The target, a peptidase A2 domain-containing protein from Methanosarcinales: MGRLYRAIEVASGDRHAYTVGFIDTGADKSVMSRRLADSMGMELKGRIEMVSASGHLIVGQQAEVGVRTLADDMTADIEIGVTDELFDDEIDENGVEVIIGLDFLEEVNMKIEFR

The starting binder, a nanobody (VHH): EVQLVESGGGVVQPGGSLRLSCAASGFDIRFYVLYWYRQAAGIERELIARINPFGFTNYVDSVKGRFTISRDNSENTMYLQMNSLRAEDTGLYYCAALSFQDGSDEGTKYWGQGTLVTVSS

In silico complex, binder last:
């Protein structure tokens, strides 16, 4: 399976922005870059520990956010992890600021299943 | 039709400046990852600058502090401001745009035709 990217809209309160999301079905929890959260003035709360696919412990915070994928219009509000790790800013990467995990995808499926 | 058209290339002395433009049509640059590449004679095309849809930028080390990528969403145009130019910067400069909106998983990259920059004394 190839890598799955989306142009996405991120919304927090009255603020919204466009960025690049990477959809990772191997991730239970969605995360966003700390620099994006800070630039949007998001309210960060709590302290969470997350484990990367490689087993590395990642410490972060959480924020409430609306996420919409532009090409396929998948939309959900989630509590997203916020970290300054996991977001490799190498120039040959696609500028990803959000990793979309199963929490988002399951929330989207719940909305589709309701009539 | 998706098109990217570069302009602003030319001949400049070492230490000089140029501003390249990449005018886009057929799509809204606001939703795309935008890039500048350059290609010197006999060398593979090199990615030198990137700006994502939010506006975060990145650069290769050889141009950091000298080149600035930017965009004007209202003019649907991306720019590359090149300062402190060196002979090594001579080459054909291309803009590119990466779309994730056509339903493809890994996206589709569109290319301009290139604009020539020559830095010589």

The site had a largely nonpolar region around target Y18, V20, L36 and L70, and an acidic stretch from target D89 to E97. The binder's CDR2 loop reached both, while CDR1 touched target Y18, L70 and N94, and CDR3 lay along the target strand carrying L4, Y5 and R6. Residues are numbered sequentially along each chain, not by an antibody scheme.

Every structure and outcome here was computed, and none was measured in a laboratory. Each mutant was made from the best binder so far, the incumbent, and compared with it.

## Mutant 1: F31Y

In CDR1, F31 rested against target Y18 and L70. Adding a hydroxyl to its ring was predicted to impair binding, and the starting design remained the incumbent. The tyrosine touched the same residues, so the contacts did not explain the loss.

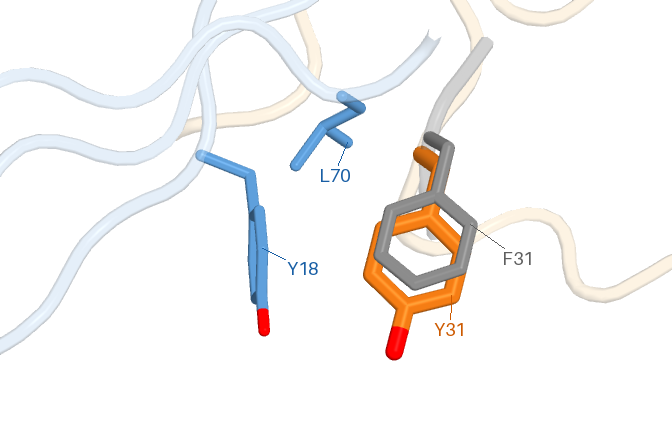
F31Y beside target Y18 and L70, with the old side chain gray, the new one orange and target residues blue. In every panel, a dashed line is a polar contact in that particular model; a bond that most other predictions lack is treated as absent in the text.

## Mutant 2: P53L and F54A

In CDR2, P53 lay against target Y18, T19 and V20. Its neighbor F54 touched target A17, L36 and S39 and shared a backbone hydrogen bond with target Y18. Together, the mutations were predicted to improve binding, and both were carried forward.

L53 still met target Y18 and T19, while A54 kept only the backbone bond, which needs no particular side chain. Some contacts elsewhere also disappeared, so the contacts alone did not account for the gain. Removing a rigid proline and a bulky ring may have let the loop settle better, but neither mutation could be credited separately.

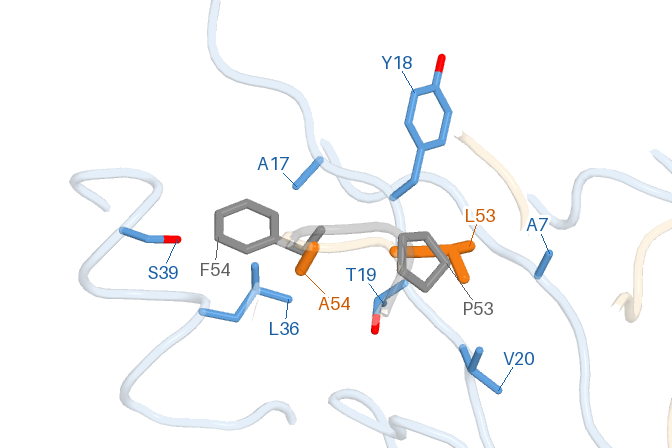
P53L and F54A with target A17, Y18, T19, V20, L36 and S39.

## Mutant 3: F56Q

The ring of F56, also in CDR2, sat against target R35 and L36 in a helix and E97 in a loop. Glutamine was predicted to impair binding severely. Of those partners it retained only R35. A flexible, polar side chain probably could not replace a broad ring covering a leucine and the carbon stems of charged residues.

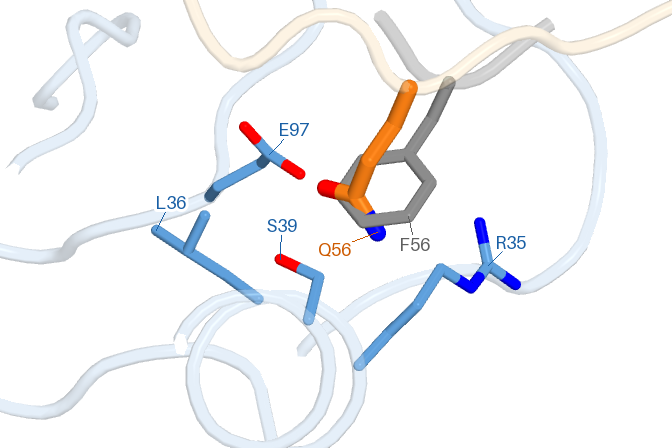
F56Q with target R35, L36, S39 and E97.

## Mutant 4: R50L

R50 in CDR2 formed a salt bridge with target D89 and a hydrogen bond to the backbone of target E90, but also sat near the positive target R35. Leucine left predicted binding about the same and was not kept. It only grazed target I91, D92 and E93, and binder N52 and N58 lost hydrogen bonds. Relief from charge repulsion may have offset the lost attractions.

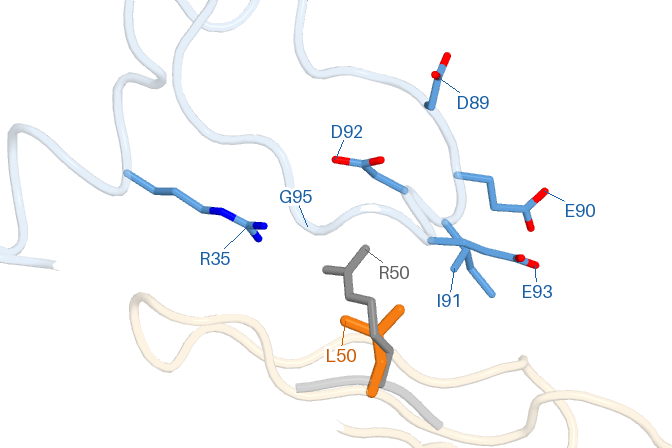
R50L with target R35 and the stretch from D89 to E93.

## Mutant 5: F31W and G103W

Binder F31 leaned on target Y18 and L70, whereas G103 in CDR3 scarcely reached target R6 and A71. The pair of tryptophans was predicted to impair binding greatly.

W31 lost target L70, and W103 pressed against target R6 and D72. Binder D105 lost its backbone bond to target Y5 and its salt bridge with target R6. The added bulk may have displaced CDR3, though either mutation could have done the damage.

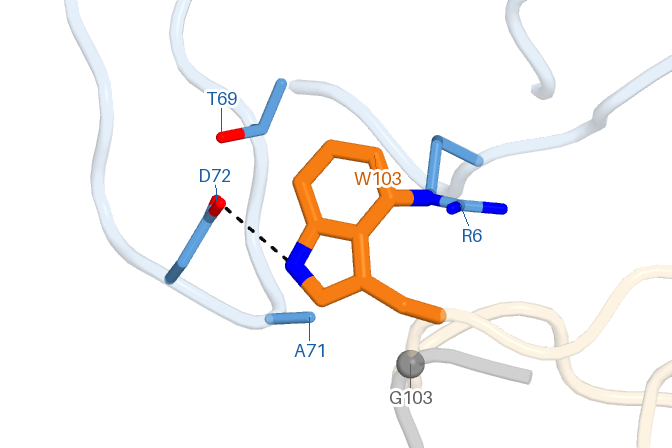
G103W with target R6, T69, A71 and D72.

## Mutant 6: F56Y

This mutation added a hydroxyl to the binder ring lying against target R35, L36 and E97. It was predicted to impair binding. Y56 preserved those contacts and even gained hydrogen bonds to target S39 and the backbone of target R35. A hydroxyl must shed water to enter an interface, and here the new bonds may not have repaid that cost.

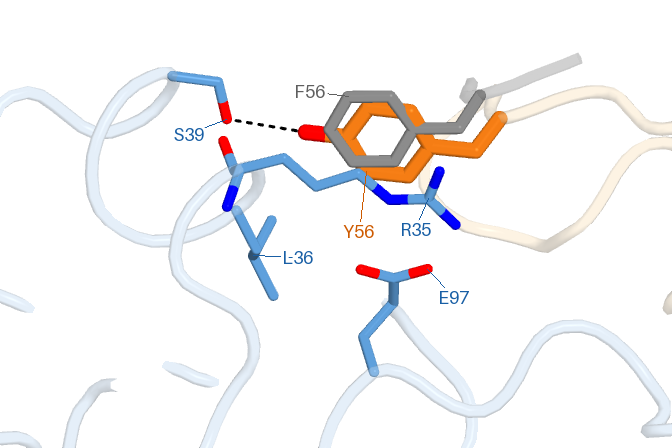
F56Y with target R35, L36, S39 and E97.

## Mutant 7: F100R

From CDR3, F100 reached target Y5, R6, A7, V20 and N94. An arginine in its place was predicted to impair binding. R100 stayed against target Y5 and A7 and hydrogen-bonded to N94, but no longer touched R6 or V20. The likely problem was exchanging a nonpolar ring for a positive charge near the target's valine and arginine.

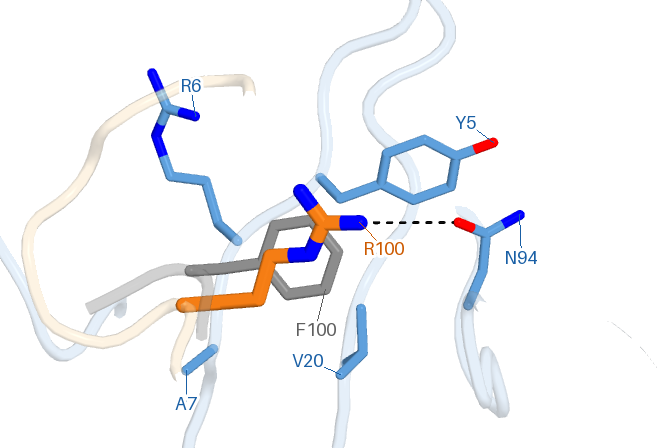
F100R among target Y5, R6, A7, V20 and N94.

## Mutant 8: F56I and E106S

Binder F56 covered target R35, L36 and E97, while E106 in CDR3 touched target G2 and hydrogen-bonded to the backbone of target R3. Changing both was predicted to impair binding. I56 reached the same partners as the ring, but S106 made no lasting contact. The cause could have been a poorer fit by isoleucine, the lost CDR3 contacts, or both.

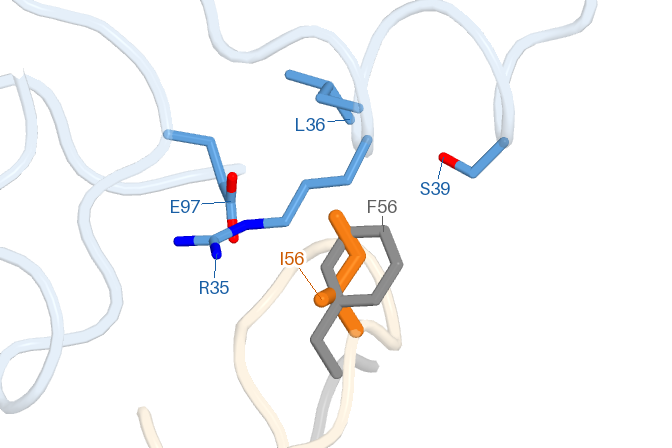
F56I with target R35, L36, S39 and E97.

## Mutant 9: L53Y

The incumbent's L53 lay on target strand residues Y18 and T19. Tyrosine there was predicted to impair binding sharply. It extended to target A7 and V20 as well, yet binder N52 lost its hydrogen bond to the backbone of target G95, and binder N58 lost one to target D89. The larger ring may have gained its contacts by pushing the rest of CDR2 out of place.

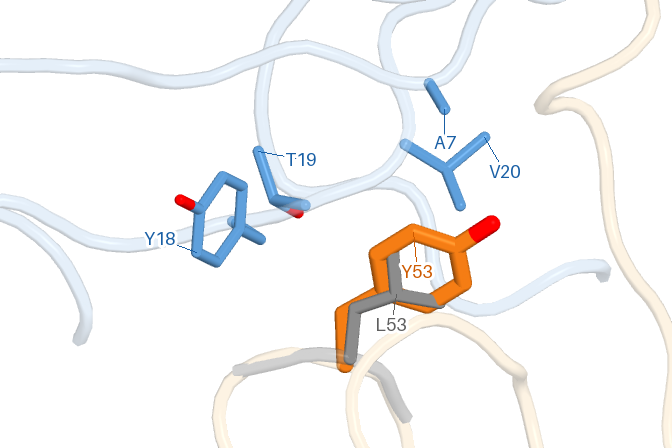
L53Y with target A7, Y18, T19 and V20.

## Mutant 10: D105E

D105 in CDR3 touched target L4, paired its backbone with that of target Y5, and formed a salt bridge with target R6. Lengthening it by one carbon made little difference to predicted binding, so the incumbent stayed. E105 merely brushed the target from G2 to Y5, which suggested that the aspartate's contacts contributed less than their appearance implied.

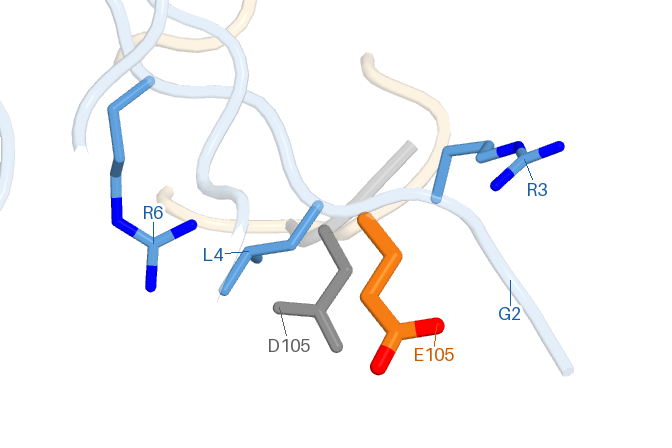
D105E near target G2, R3, L4 and R6.

## Mutant 11: L53W

Tryptophan replaced the CDR2 leucine that touched target Y18 and T19. The mutation was predicted to impair binding by a wide margin. The binder could not be placed reliably on the target, so no new contacts could be read. Crowding was a plausible cause, as with tyrosine at this position.

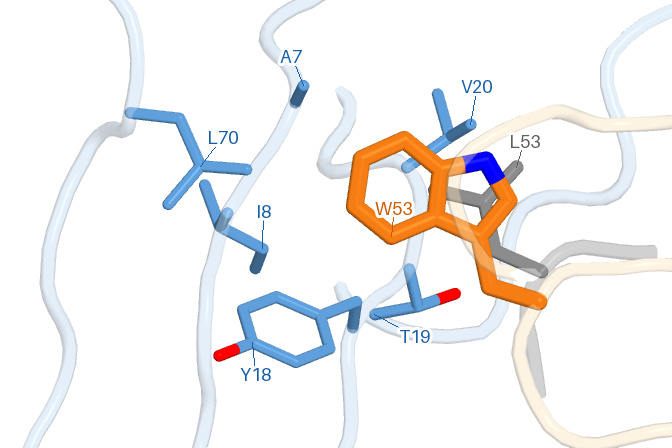
L53W with target A7, I8, Y18, T19, V20 and L70.

## Mutant 12: Q101L

Q101 in CDR3 made only glancing contact with target A7, L70 and A71. Leucine was predicted to improve binding, and this mutant became the incumbent. L101 settled against target L70, with no other contact changes. These target side chains were all nonpolar, so a hydrocarbon probably suited them better than an amide.

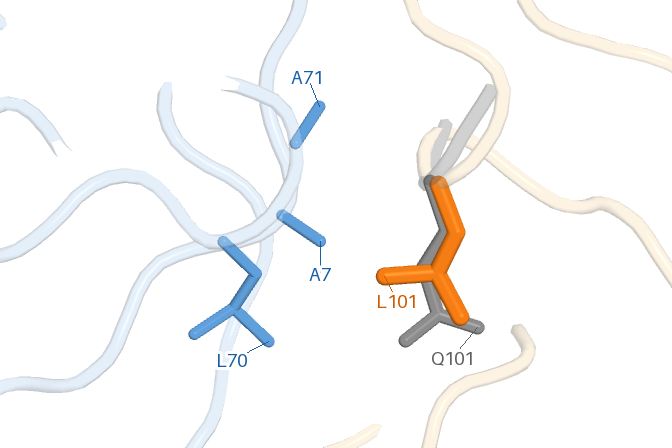
Q101L beside target A7, L70 and A71.

## Mutant 13: F31Y

Binder F31 still touched target Y18 and L70 when tyrosine was tried on the new incumbent. This time predicted binding hardly changed, and phenylalanine was retained. Y31 kept the same partners, and binder R50 gained a salt bridge with target D89. The contrast with mutant 1 suggested that the hydroxyl's cost depended on the surrounding sequence.

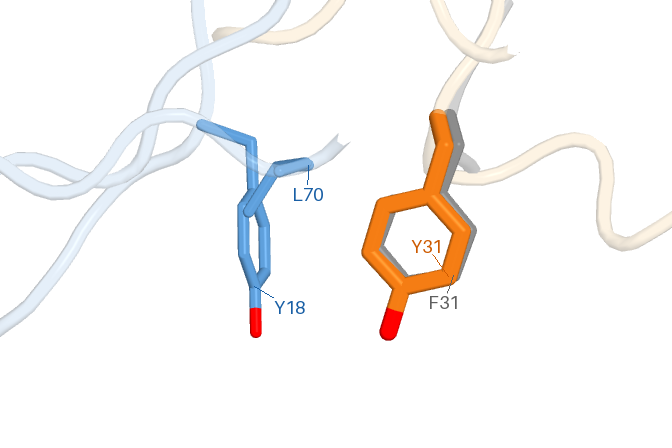
F31Y beside target Y18 and L70.

## Mutant 14: N58K

N58 in CDR2 hydrogen-bonded to the side chain and backbone of target D89 and lay against target I91. The switch to lysine was predicted to improve binding and was carried forward.

K58 formed salt bridges with target D89 and D92. Binder R50 also gained a bridge to D92, and binder L101 reached target A7. A long, positive side chain likely matched this acidic patch better than a short, neutral one.

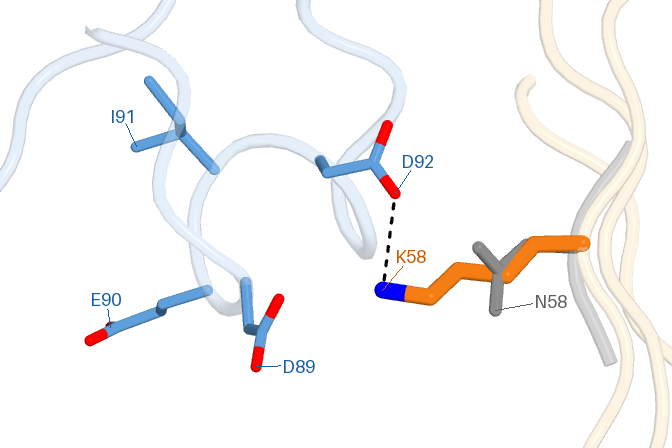
N58K with target D89, E90, I91 and D92.

## Mutant 15: F56V

Valine took the place of the binder ring spanning target R35, L36 and E97. It was predicted to impair binding heavily. V56 touched only E97, losing both helix residues. Being nonpolar was apparently not enough, since the side chain also seemed to need the reach to cover target L36.

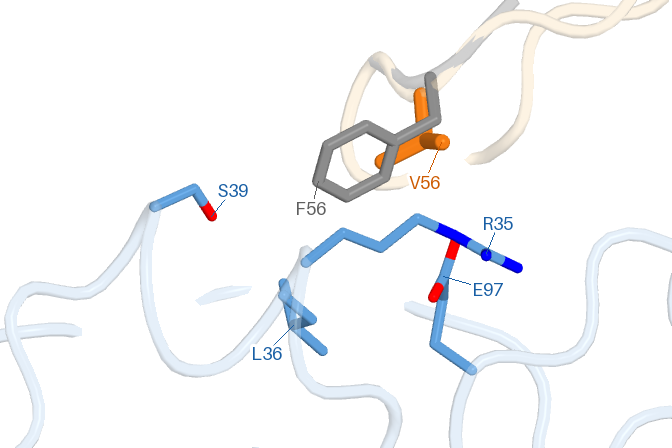
F56V with target R35, L36, S39 and E97.

## Mutant 16: L101I

In the incumbent, L101 nestled against target A7 and L70. Predicted binding was essentially unchanged with isoleucine, and leucine stayed. I101 lost target A7 but held L70, consistent with nonpolar contact at L70 being the useful feature of this position.

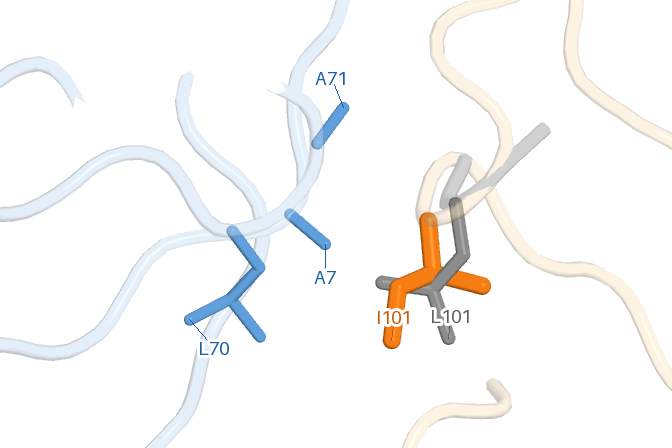
L101I beside target A7, L70 and A71.

## Mutant 17: L53S and F56K

Both mutations fell in CDR2, where L53 touched target Y18 and T19 and F56 touched target R35, L36 and E97. The combination was predicted to impair binding severely.

S53 hydrogen-bonded to the backbone of target Y18 and T19. K56 bonded to the backbone of target F87 and V96 and formed a salt bridge with target D89, but lost L36. The new polar contacts probably failed to replace the nonpolar ones, although the blame could not be divided between the mutations.

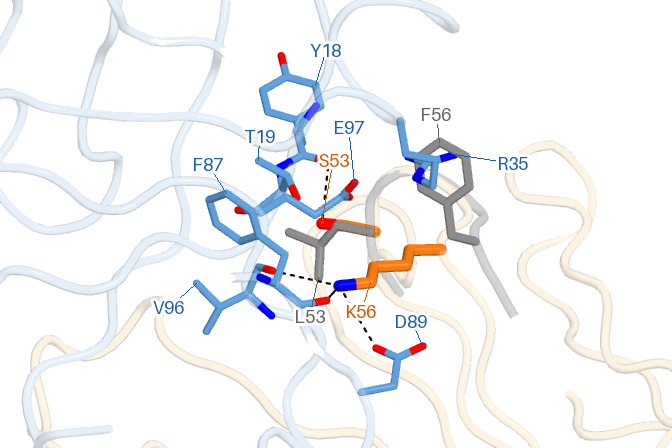
L53S and F56K with target Y18, T19, R35, F87, D89, V96 and E97.

## Mutant 18: F56Q

Glutamine again replaced the ring against target R35, L36 and E97, now in a binder carrying L101 and K58. As before, it was predicted to impair binding greatly. Q56 retained only target E97, so the gains elsewhere had apparently not reduced the need to cover the helix.

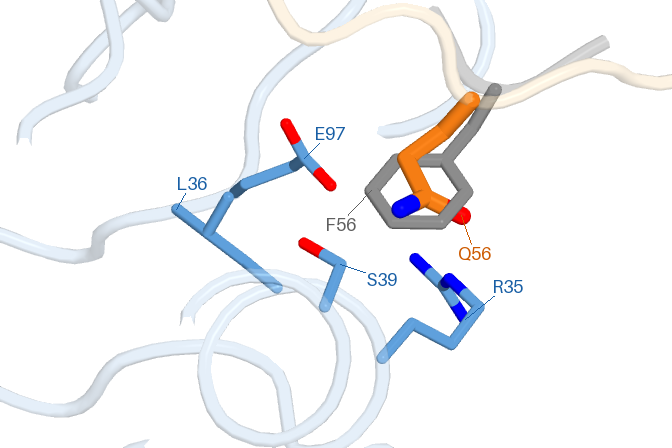
F56Q with target R35, L36, S39 and E97.

## Mutant 19: D105V

Binder D105 still contacted target L4, the backbone of Y5 and the charge of R6. Valine was predicted neither to improve nor to impair binding appreciably, and was not adopted. V105 kept only the contact with target L4, while the backbone of binder G103 gained a hydrogen bond to target R6. That may have compensated, but alongside D105E the result pointed to a tolerant position.

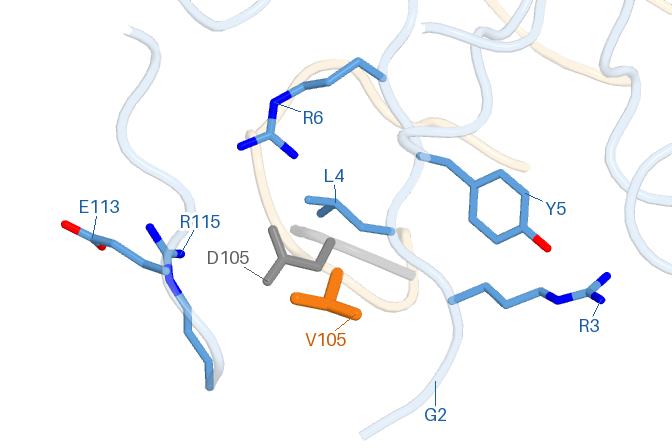
D105V near target G2, R3, L4, Y5 and R6.

## What the predictions favored

The best design was mutant 14, carrying P53L, F54A, N58K and Q101L: EVQLVESGGGVVQPGGSLRLSCAASGFDIRFYVLYWYRQAAGIERELIARINLAGFTKYVDSVKGRFTISRDNSENTMYLQMNSLRAEDTGLYYCAALSFLDGSDEGTKYWGQGTLVTVSS

Together, these mutations were predicted to improve binding greatly over the start, and the interface was modelled with confidence.

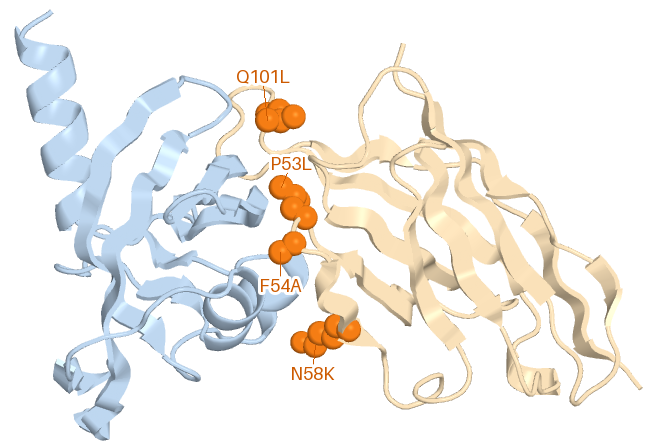
The whole final complex, with the target pale blue, the binder pale orange and the side chains changed from the start shown as orange spheres.

The predictions favored well-fitting nonpolar side chains at the main contacts. The clearest case was phenylalanine at binder position 56, against target R35, L36 and E97, where every mutant with a replacement fared worse. Leucine at binder 53, paired with alanine at 54, suited the target strand around Y18. In CDR3, phenylalanine was preferred to arginine at 100, and either leucine or isoleucine at 101 served to cover target L70. Positive charge was favored at binder 58, where lysine met target D89 and D92.

Binder positions 50 and 105 tolerated the changes tried, while nothing tried at 31 bettered phenylalanine. The predictions argued against large aromatics at 53, small or polar residues at 56, and the combined tryptophans at 31 and 103. They also disfavored trading a good nonpolar fit for extra hydrogen bonds.